Q: The target is a stress-induced protein from Anaerobacillus, possibly a single domain of it: MGHNDFEKLVQIQVEIADQIIAIENEIEYYEKLEKELVLKRDRELHKKALGCKDEQVETEFAIHYIQVKLQQKKELYDHLRKAFQHRSEEYVQTFCG

The starting design is an 88-residue minibinder: MSKKEKLLKEVEKELKRLAKKYPSPEGKLPATAILSGLILGREGLLELALQVAGNPEFIKILEEAAKEIKDKKFKKEVEEVIKEIKKQ

Modelled complex:
């Protein structure tokens, strides 16, 4: 087991780690945005003034879009964490097995 | 750069330093365990650490790595795992 092999493993793991952190930040951003849109929808319902119907439909569509994106990001996040875990286990088998 | 991204870079630098200082598996495995703890959380660190907890050199090097962690919350988490594996 050469020193260079470990450095390559660390590089790959750090690259996956960077992607995980990036997707965590995106998930957090989309969750915050979803909460803000839900509050906007609630305010629109309370202000249920004549002619506001189109605005409420737009807000509900935006919430749906964000929820779809959030689910896609969470699935990618799970995949990246499994990849990271798998490569960590390969390291253990390579250097300790 | 976020706090976690900064911590990742600090951990990466320390892992490379320890790997050069301790070229055997005992120096390389603590590096991987700490990185797993940062990314996957306490369970990631614990799972890897338990696989080699019977090796006192691994514990020694993990303790050395923990001293260099600047983030108090992460450092405390690593120290707690070290304490737990020493009870095994």
């Amino acid at each position: 087991m050469g020193h260079n092999d470990f450095e390559k493993l660390v590089q790959i793991q750090v690259e996956i780690a960077d992607q995980i952190i990036a997707i965590e930040n995106e998930i957090e951003y989309y969750e915050k945005l979803e909460k803000e849109l839900v509050l906007k929808r609630d305010r629109e319902l309370h202000k249920k003034a004549l002619g506001c119907k189109d605005e409420q439909v737009e807000t509900e569509f935006a919430i749906h879009y964000i929820q779809v994106k959030l689910q896609q990001k969470k699935e990618l996040y799970d995949h990246l964490r499994k990849a990271f875990q798998h490569r960590s286990e390969e390291y253990v088998q390579t250097f300790c097995g | 750069m976020s706090k976690k991204e900064k911590l990742l870079k600090e951990v990466e630098k320390e892992l490379k330093r320890l790997a050069k200082k301790y070229p055997s598996p005992e120096g390389k495995l603590p590096a991987t365990a700490i990185l797993s703890g940062l990314i996957l959380g306490r369970e990631g660190l614990l799972e890897l650490a338990l696989q080699v907890a019977g090796n006192p050199e691994f514990i020694k090097i993990l303790e050395e790595a923990a001293k260099e962690i600047k983030d108090k919350k992460f450092k405390k988490e690593v120290e707690e795992v070290i304490k737990e594996i020493k009870k095994q």

Where do they meet?

A: On a mostly helical surface formed by the target's two ends, from Met1 to Asn25 and from Arg81 to Cys96. Nonpolar residues such as Phe6, Ile21, Phe84 and Val92 lie among polar ones, facing the binder's first three helices. None of these binders has been made or tested, so structures and outcomes alike are predictions. Each candidate is compared with the baseline, the best design so far.

Q: The first candidate has isoleucine in place of the binder's Leu8, which rests on the target's Ala17, Asp18 and Ile21, and arginine in place of Lys16, which has no steady contact. Would that tighten or loosen the grip?

A: Loosen it, by prediction, so the baseline stays. Arg16 forms a salt bridge with the target's Glu7, but Ile8 loses Asp18. Branching near the backbone may fit poorly here, though either replacement could be responsible.

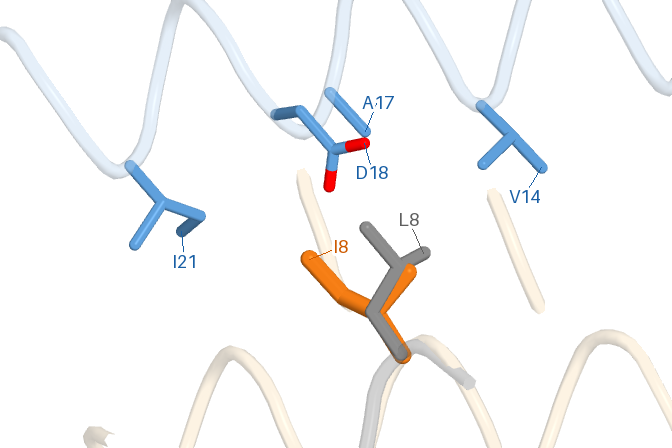
Isoleucine in place of Leu8 near the target's Ala17, Asp18 and Ile21, with the old side chain gray, the new one orange and target residues blue. Here and below, any dashes link polar atoms that lie close in one sampled model; the text counts only contacts that most of the models share.

Q: Lys28 lies against the target's Phe6, Tyr91 and Phe95, and Thr32 against its Ser88 and Tyr91. What is the expected effect of tyrosine in place of Lys28 and isoleucine in place of Thr32?

A: They are expected to enhance binding, and both enter the baseline. Tyr28 meets the target's Phe6, Glu7 and Val10, while Ile32 adds Gln13 to the threonine's contacts. Together they probably bury more nonpolar surface.

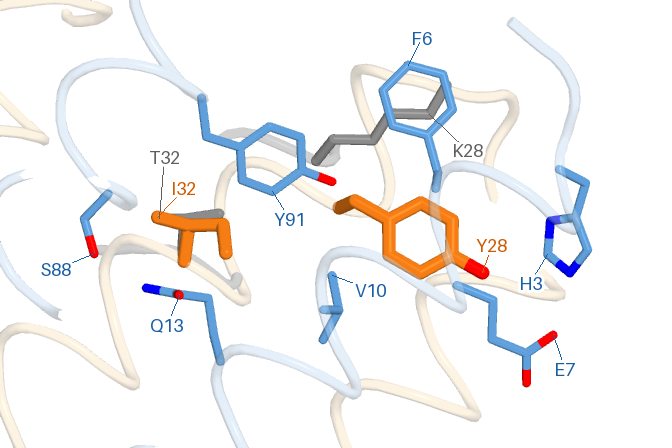
Tyrosine in place of Lys28 and isoleucine in place of Thr32, with the target's Phe6, Val10 and Tyr91.

Q: Leu35 touches the target's Val14, and Ser36 hydrogen-bonds to its Ser88. Are alanine in place of Leu35 and lysine in place of Ser36 tolerated without loss of affinity?

A: No, predicted affinity falls sharply, and no reliable binding arrangement emerges. Alanine may leave a gap, or the long, charged lysine may crowd the interface.

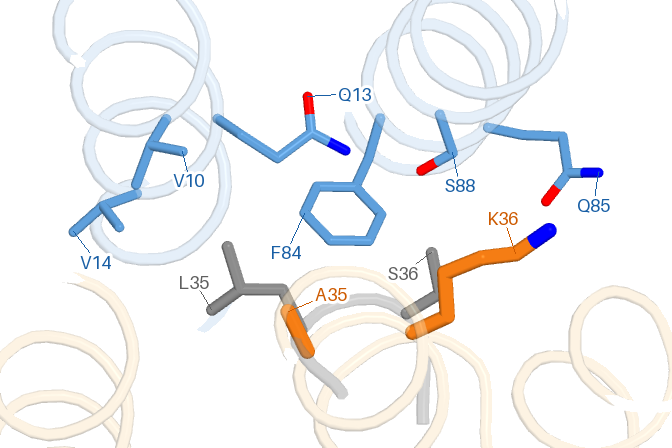
Alanine in place of Leu35 and lysine in place of Ser36, with the target's Val14, Phe84 and Ser88.

Q: Would isoleucine in place of the binder's Glu14, which has no lasting contact, and valine in place of Ile32, which touches the target's Gln13, Ser88 and Tyr91, tighten or loosen the grip?

A: Neither, likely; the prediction hardly moves and the baseline stands. Ile14 also stays clear of the target. Val32 loses Gln13 but keeps the other two, so a smaller branched side chain seems adequate.

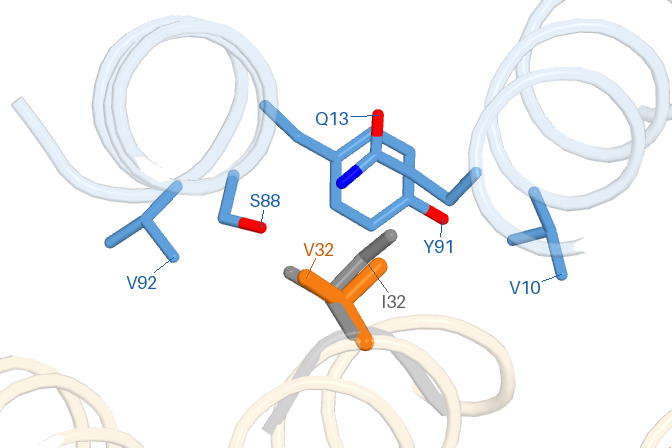
Valine in place of Ile32, with the target's Gln13, Ser88 and Tyr91.

Q: Glu47 sits near the target's Glu89, a like charge, and Leu35 rests on its Val14. What should tyrosine in place of Leu35 and methionine in place of Glu47 do to binding?

A: They are expected to diminish it greatly, leaving the complex uncertain. Any relief from charge repulsion is apparently outweighed, perhaps because tyrosine is too bulky. Both candidates that replace Leu35 fare badly, but each carries another change.

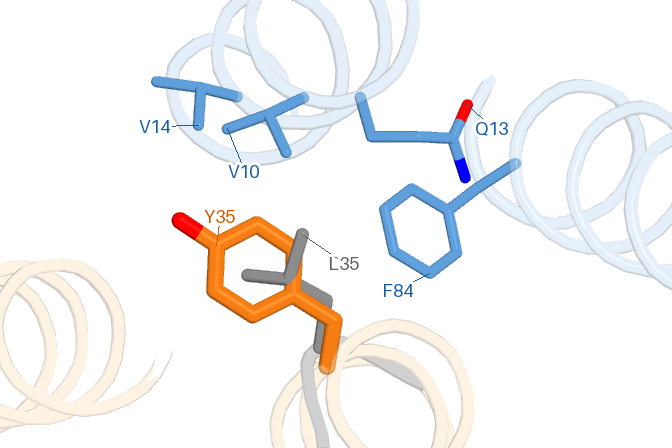
Tyrosine in place of Leu35, with the target's Val10, Val14 and Phe84.

Q: Can the binder tolerate aspartate in place of Glu12, which touches the target's Val14, and alanine in place of Ser36, the hydrogen-bond partner of its Ser88?

A: Yes, with predicted affinity about unchanged, so the baseline stays. Asp12 still reaches Val14, and Ala36 only grazes the target's Phe84. The serine's hydrogen bond looks dispensable; its small size may matter more.

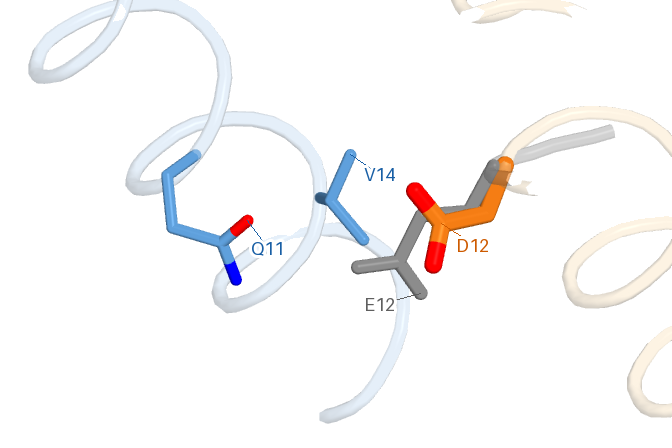
Aspartate in place of Glu12, with the target's Gln11 and Val14.

Q: Tyr28 covers the target's Phe6, Glu7 and Val10, and Leu29 its Val92 and Phe95. Would tryptophan in place of Tyr28 and phenylalanine in place of Leu29 tighten or loosen the grip?

A: Tighten it, according to the prediction, and both are carried forward. Trp28 adds the target's His3. Phe29 lies on Val92 and Cys96, and the binder's Phe58 now reaches Cys96 too, although Leu35 loses Val14. The larger rings plausibly fill this end of the site better.

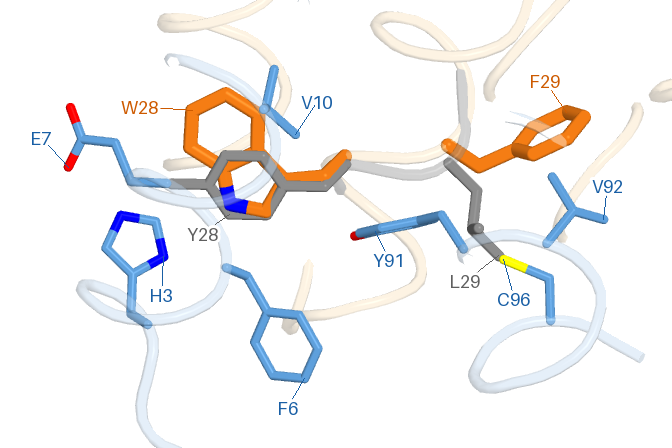
Tryptophan in place of Tyr28 and phenylalanine in place of Leu29, with the target's His3, Phe6, Val92 and Cys96.

Q: Lys4 touches the target's Ile21 and forms a salt bridge with its Glu24. Ile39 nestles among the target's Ala17, Ile20, Ile21 and Phe84, with a backbone hydrogen bond to Arg81. What is expected from isoleucine in place of Lys4 and tyrosine in place of Ile39?

A: Much weaker predicted binding, with no dependable placement on the target. The salt bridge becomes impossible, and tyrosine may overfill a hollow that suits isoleucine.

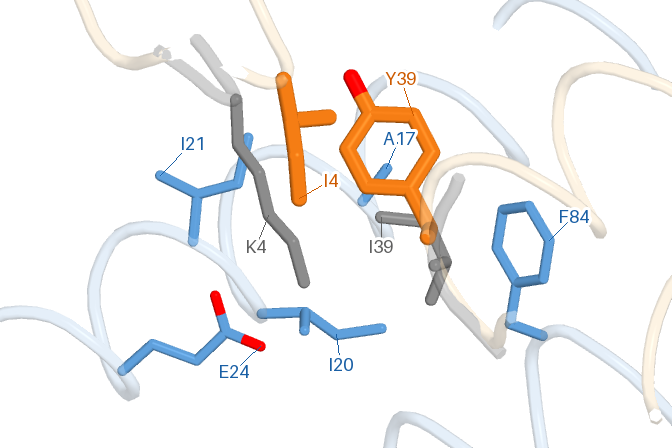
Isoleucine in place of Lys4 and tyrosine in place of Ile39, with the target's Ile21, Glu24 and Phe84.

Q: Leu8 contacts the target's Ala17, Asp18 and Ile21, and Leu48 its Ser88, Glu89 and Val92. Is glutamate in place of each leucine tolerated?

A: No, a large loss of affinity is predicted, and the binder finds no convincing position. Each replacement would bring a negative charge onto nonpolar surface beside an acidic target residue, Asp18 or Glu89.

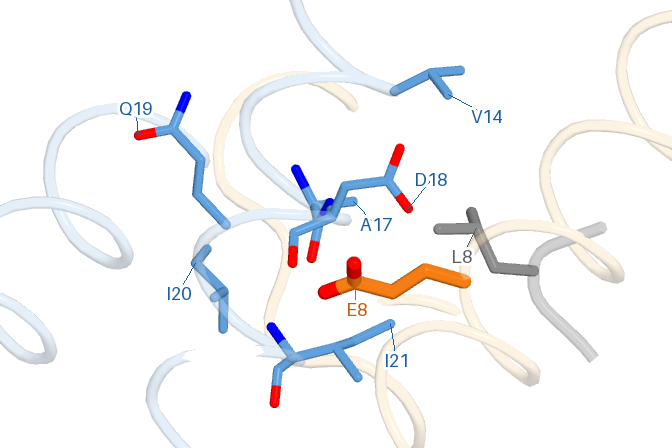
Glutamate in place of Leu8, overlaid on the baseline's pose, with the target's Ala17, Asp18 and Ile21.

Q: Phe29 touches the target's Val92 and Cys96, and Phe58 also touches that cysteine. Would asparagine in place of Phe29 and histidine in place of Phe58 tighten or loosen the grip?

A: Loosen it greatly, in the prediction, and how the two proteins meet becomes unclear. Smaller, more polar side chains probably cover this hydrophobic patch poorly.

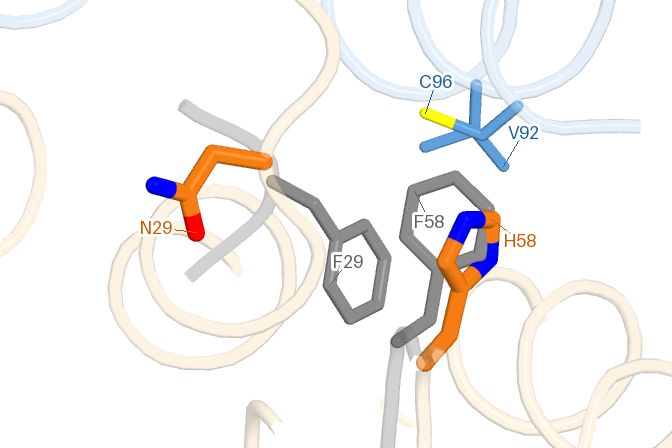
Asparagine in place of Phe29 and histidine in place of Phe58, overlaid on the baseline's pose, with the target's Val92 and Cys96.

Q: In this baseline Ser36 just brushes the target's Phe84, while Phe29 rests on its Val92 and Cys96. What is the expected effect of tryptophan in place of both?

A: Binding is expected to diminish steeply, with no trustworthy complex. Either ring could be too large. Crowding at position 36 would fit the earlier results, where alanine is tolerated and the candidate with lysine is not.

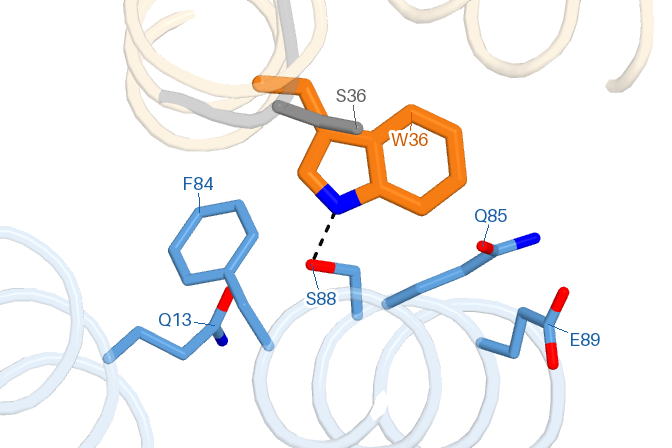
Tryptophan in place of Ser36, with the target's Phe84, Gln85 and Ser88.

Q: Ala31 touches the target's Val10, and Leu48 its Ser88, Glu89 and Val92. Does affinity hold with arginine in place of Ala31 and glutamate in place of Leu48?

A: No, predicted affinity drops heavily, and the binder's placement is unresolved. Arginine may not fit where alanine does. Glu48 also appears in another poor candidate, which makes it a suspect, though it is never tried alone.

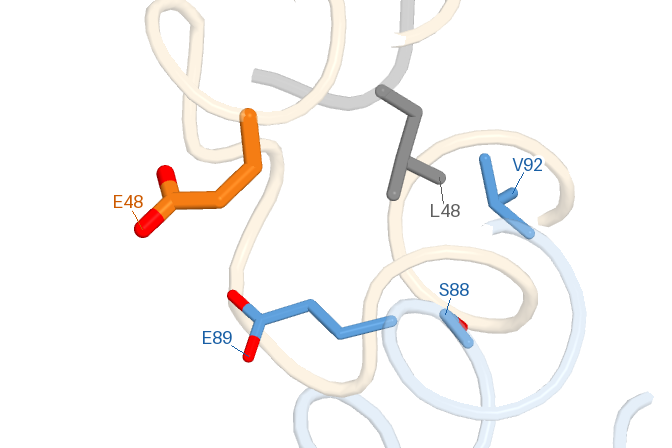
Glutamate in place of Leu48, overlaid on the baseline's pose, with the target's Ser88, Glu89 and Val92.

Q: Trp28 spans the target's His3, Phe6, Glu7 and Val10, and Gln51 touches its Val92. Would isoleucine in place of Trp28 and glutamate in place of Gln51 tighten or loosen the grip?

A: The predicted grip loosens. Glu51 keeps Val92, but Ile28 retains only Phe6, and the binder's Pro25 loses its contact with that residue. Isoleucine probably lacks the reach of a ring, though the added charge may contribute.

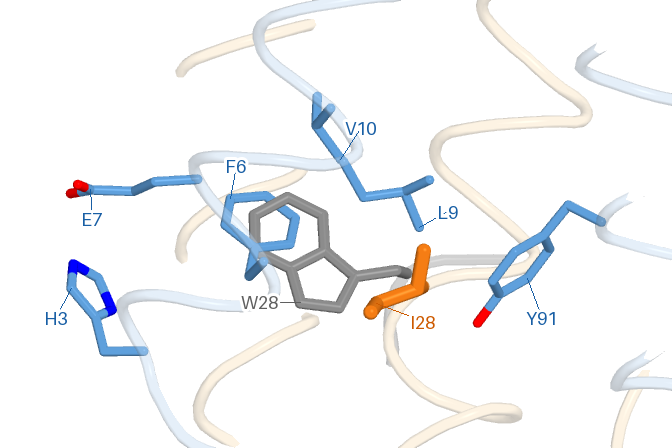
Isoleucine in place of Trp28, with the target's His3, Phe6, Glu7 and Val10.

Q: What is the expected effect of phenylalanine in place of Leu8, which lies on the target's Ala17, Asp18 and Ile21, and isoleucine in place of Phe58, which touches its Cys96?

A: Essentially none is expected, so neither is kept. Phe8 adds the target's Val14, and Ile58 still meets Cys96. Other contacts come and go, with Trp28 losing the target's His3, so gains and losses may cancel.

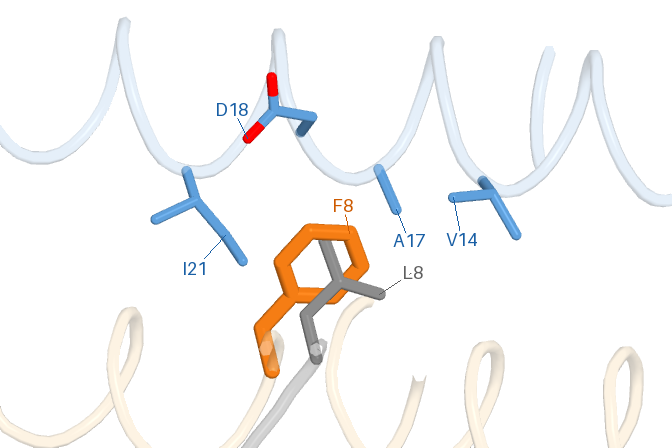
Phenylalanine in place of Leu8, with the target's Val14, Ala17, Asp18 and Ile21.

Q: Lys16 only skims the target's Glu7 and Gln11, while Trp28 covers its His3, Phe6, Glu7 and Val10. Is tyrosine in place of each tolerated?

A: Yes, and predicted affinity even improves, so both join the baseline. Tyr16 lies against Glu7 and Val10 and hydrogen-bonds to the backbone of Gln11. Tyr28 keeps the tryptophan's contacts, and the binder's Tyr22 and Ser24 now engage His3. The new contacts point toward Tyr16, whose ring can pack while its hydroxyl bonds, but its share is not isolated.

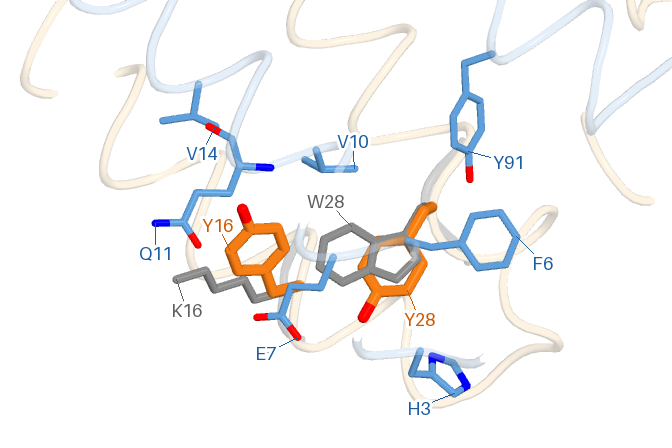
Tyrosine in place of both Lys16 and Trp28, with the target's His3, Glu7, Val10 and Gln11.

Q: Phe29 sits on the target's Val92 and Cys96, and Ile39 among its Ala17, Ile20, Ile21 and Phe84. Would glutamate in place of Phe29 and glycine in place of Ile39 tighten or loosen the grip?

A: Loosen it severely, by prediction, with no credible bound arrangement. Both hydrophobic patches would lose their cover, and glycine may also destabilize the binder's helix.

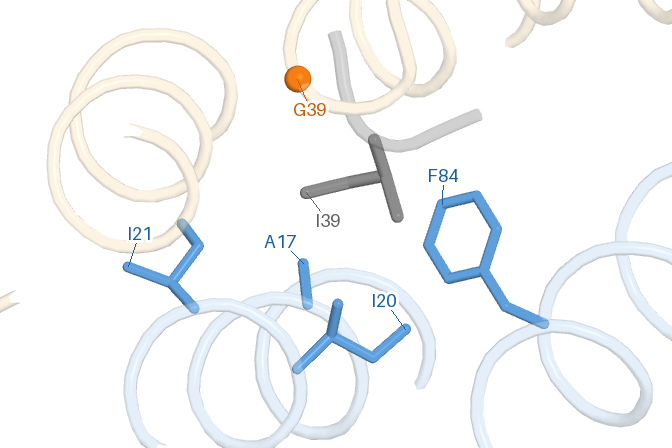
Glycine in place of Ile39, overlaid on the baseline's pose, with the target's Ala17, Ile20, Ile21 and Phe84.

Q: What is expected from glutamine in place of Glu12, which touches the target's Val14, and methionine in place of Phe29, on its Val92 and Cys96?

A: A large fall in predicted binding, so the baseline stays. Both new residues keep those contacts. The binder's Tyr16 loses the target's Glu7, and Tyr22 and Ser24 lose contacts with His3, but new hydrogen bonds form elsewhere. The contacts do not explain so large a drop.

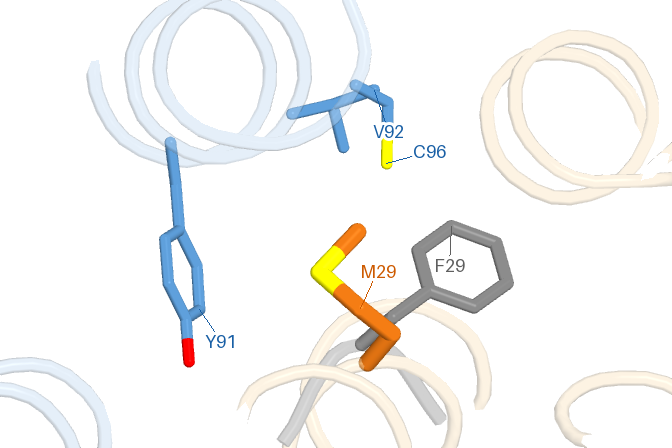
Methionine in place of Phe29, with the target's Tyr91, Val92 and Cys96.

Q: Which design is best overall?

A: The one with tyrosine in place of Lys16 and Lys28, phenylalanine in place of Leu29 and isoleucine in place of Thr32. It is predicted to bind far better than the start, with a confidently modelled interface.

Its sequence is: MSKKEKLLKEVEKELYRLAKKYPSPEGYFPAIAILSGLILGREGLLELALQVAGNPEFIKILEEAAKEIKDKKFKKEVEEVIKEIKKQ

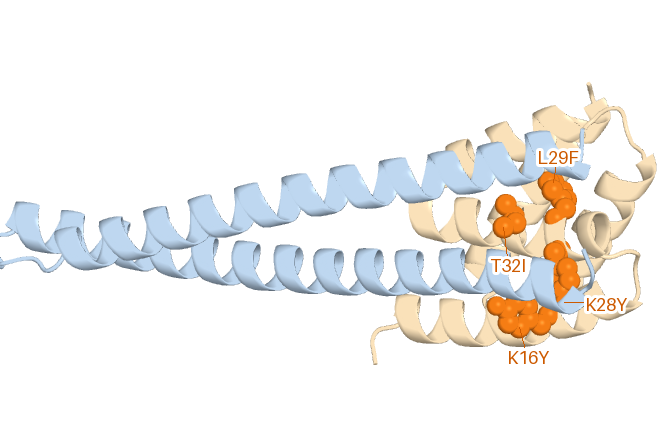
The whole final complex, with the target pale blue, the binder pale orange and side chains that differ from the start as orange spheres.

Q: What does this target want from a binder?

A: The predictions favor aromatic rings on the start of its first helix: tyrosine or tryptophan at binder position 28, over the target's Phe6 and Val10, and tyrosine at 16. They favor phenylalanine at 29, against the target's Val92 and Cys96, with a nonpolar neighbor at 58.

Elsewhere they favor hydrophobic side chains that fit: leucine or phenylalanine at binder position 8, isoleucine or valine at 32, and Leu35, Ile39 and Leu48 left in place. Positions 31 and 36 seem best kept small, and Lys4 supplies a salt bridge to the target's Glu24.

They disfavor acidic residues at 8, 29 and 48, bulk at 31 and 36, and large size changes at 35 and 39. Even methionine and tryptophan at 29 appear only in poor candidates. Since every replacement comes paired with another, each of these preferences is an inference.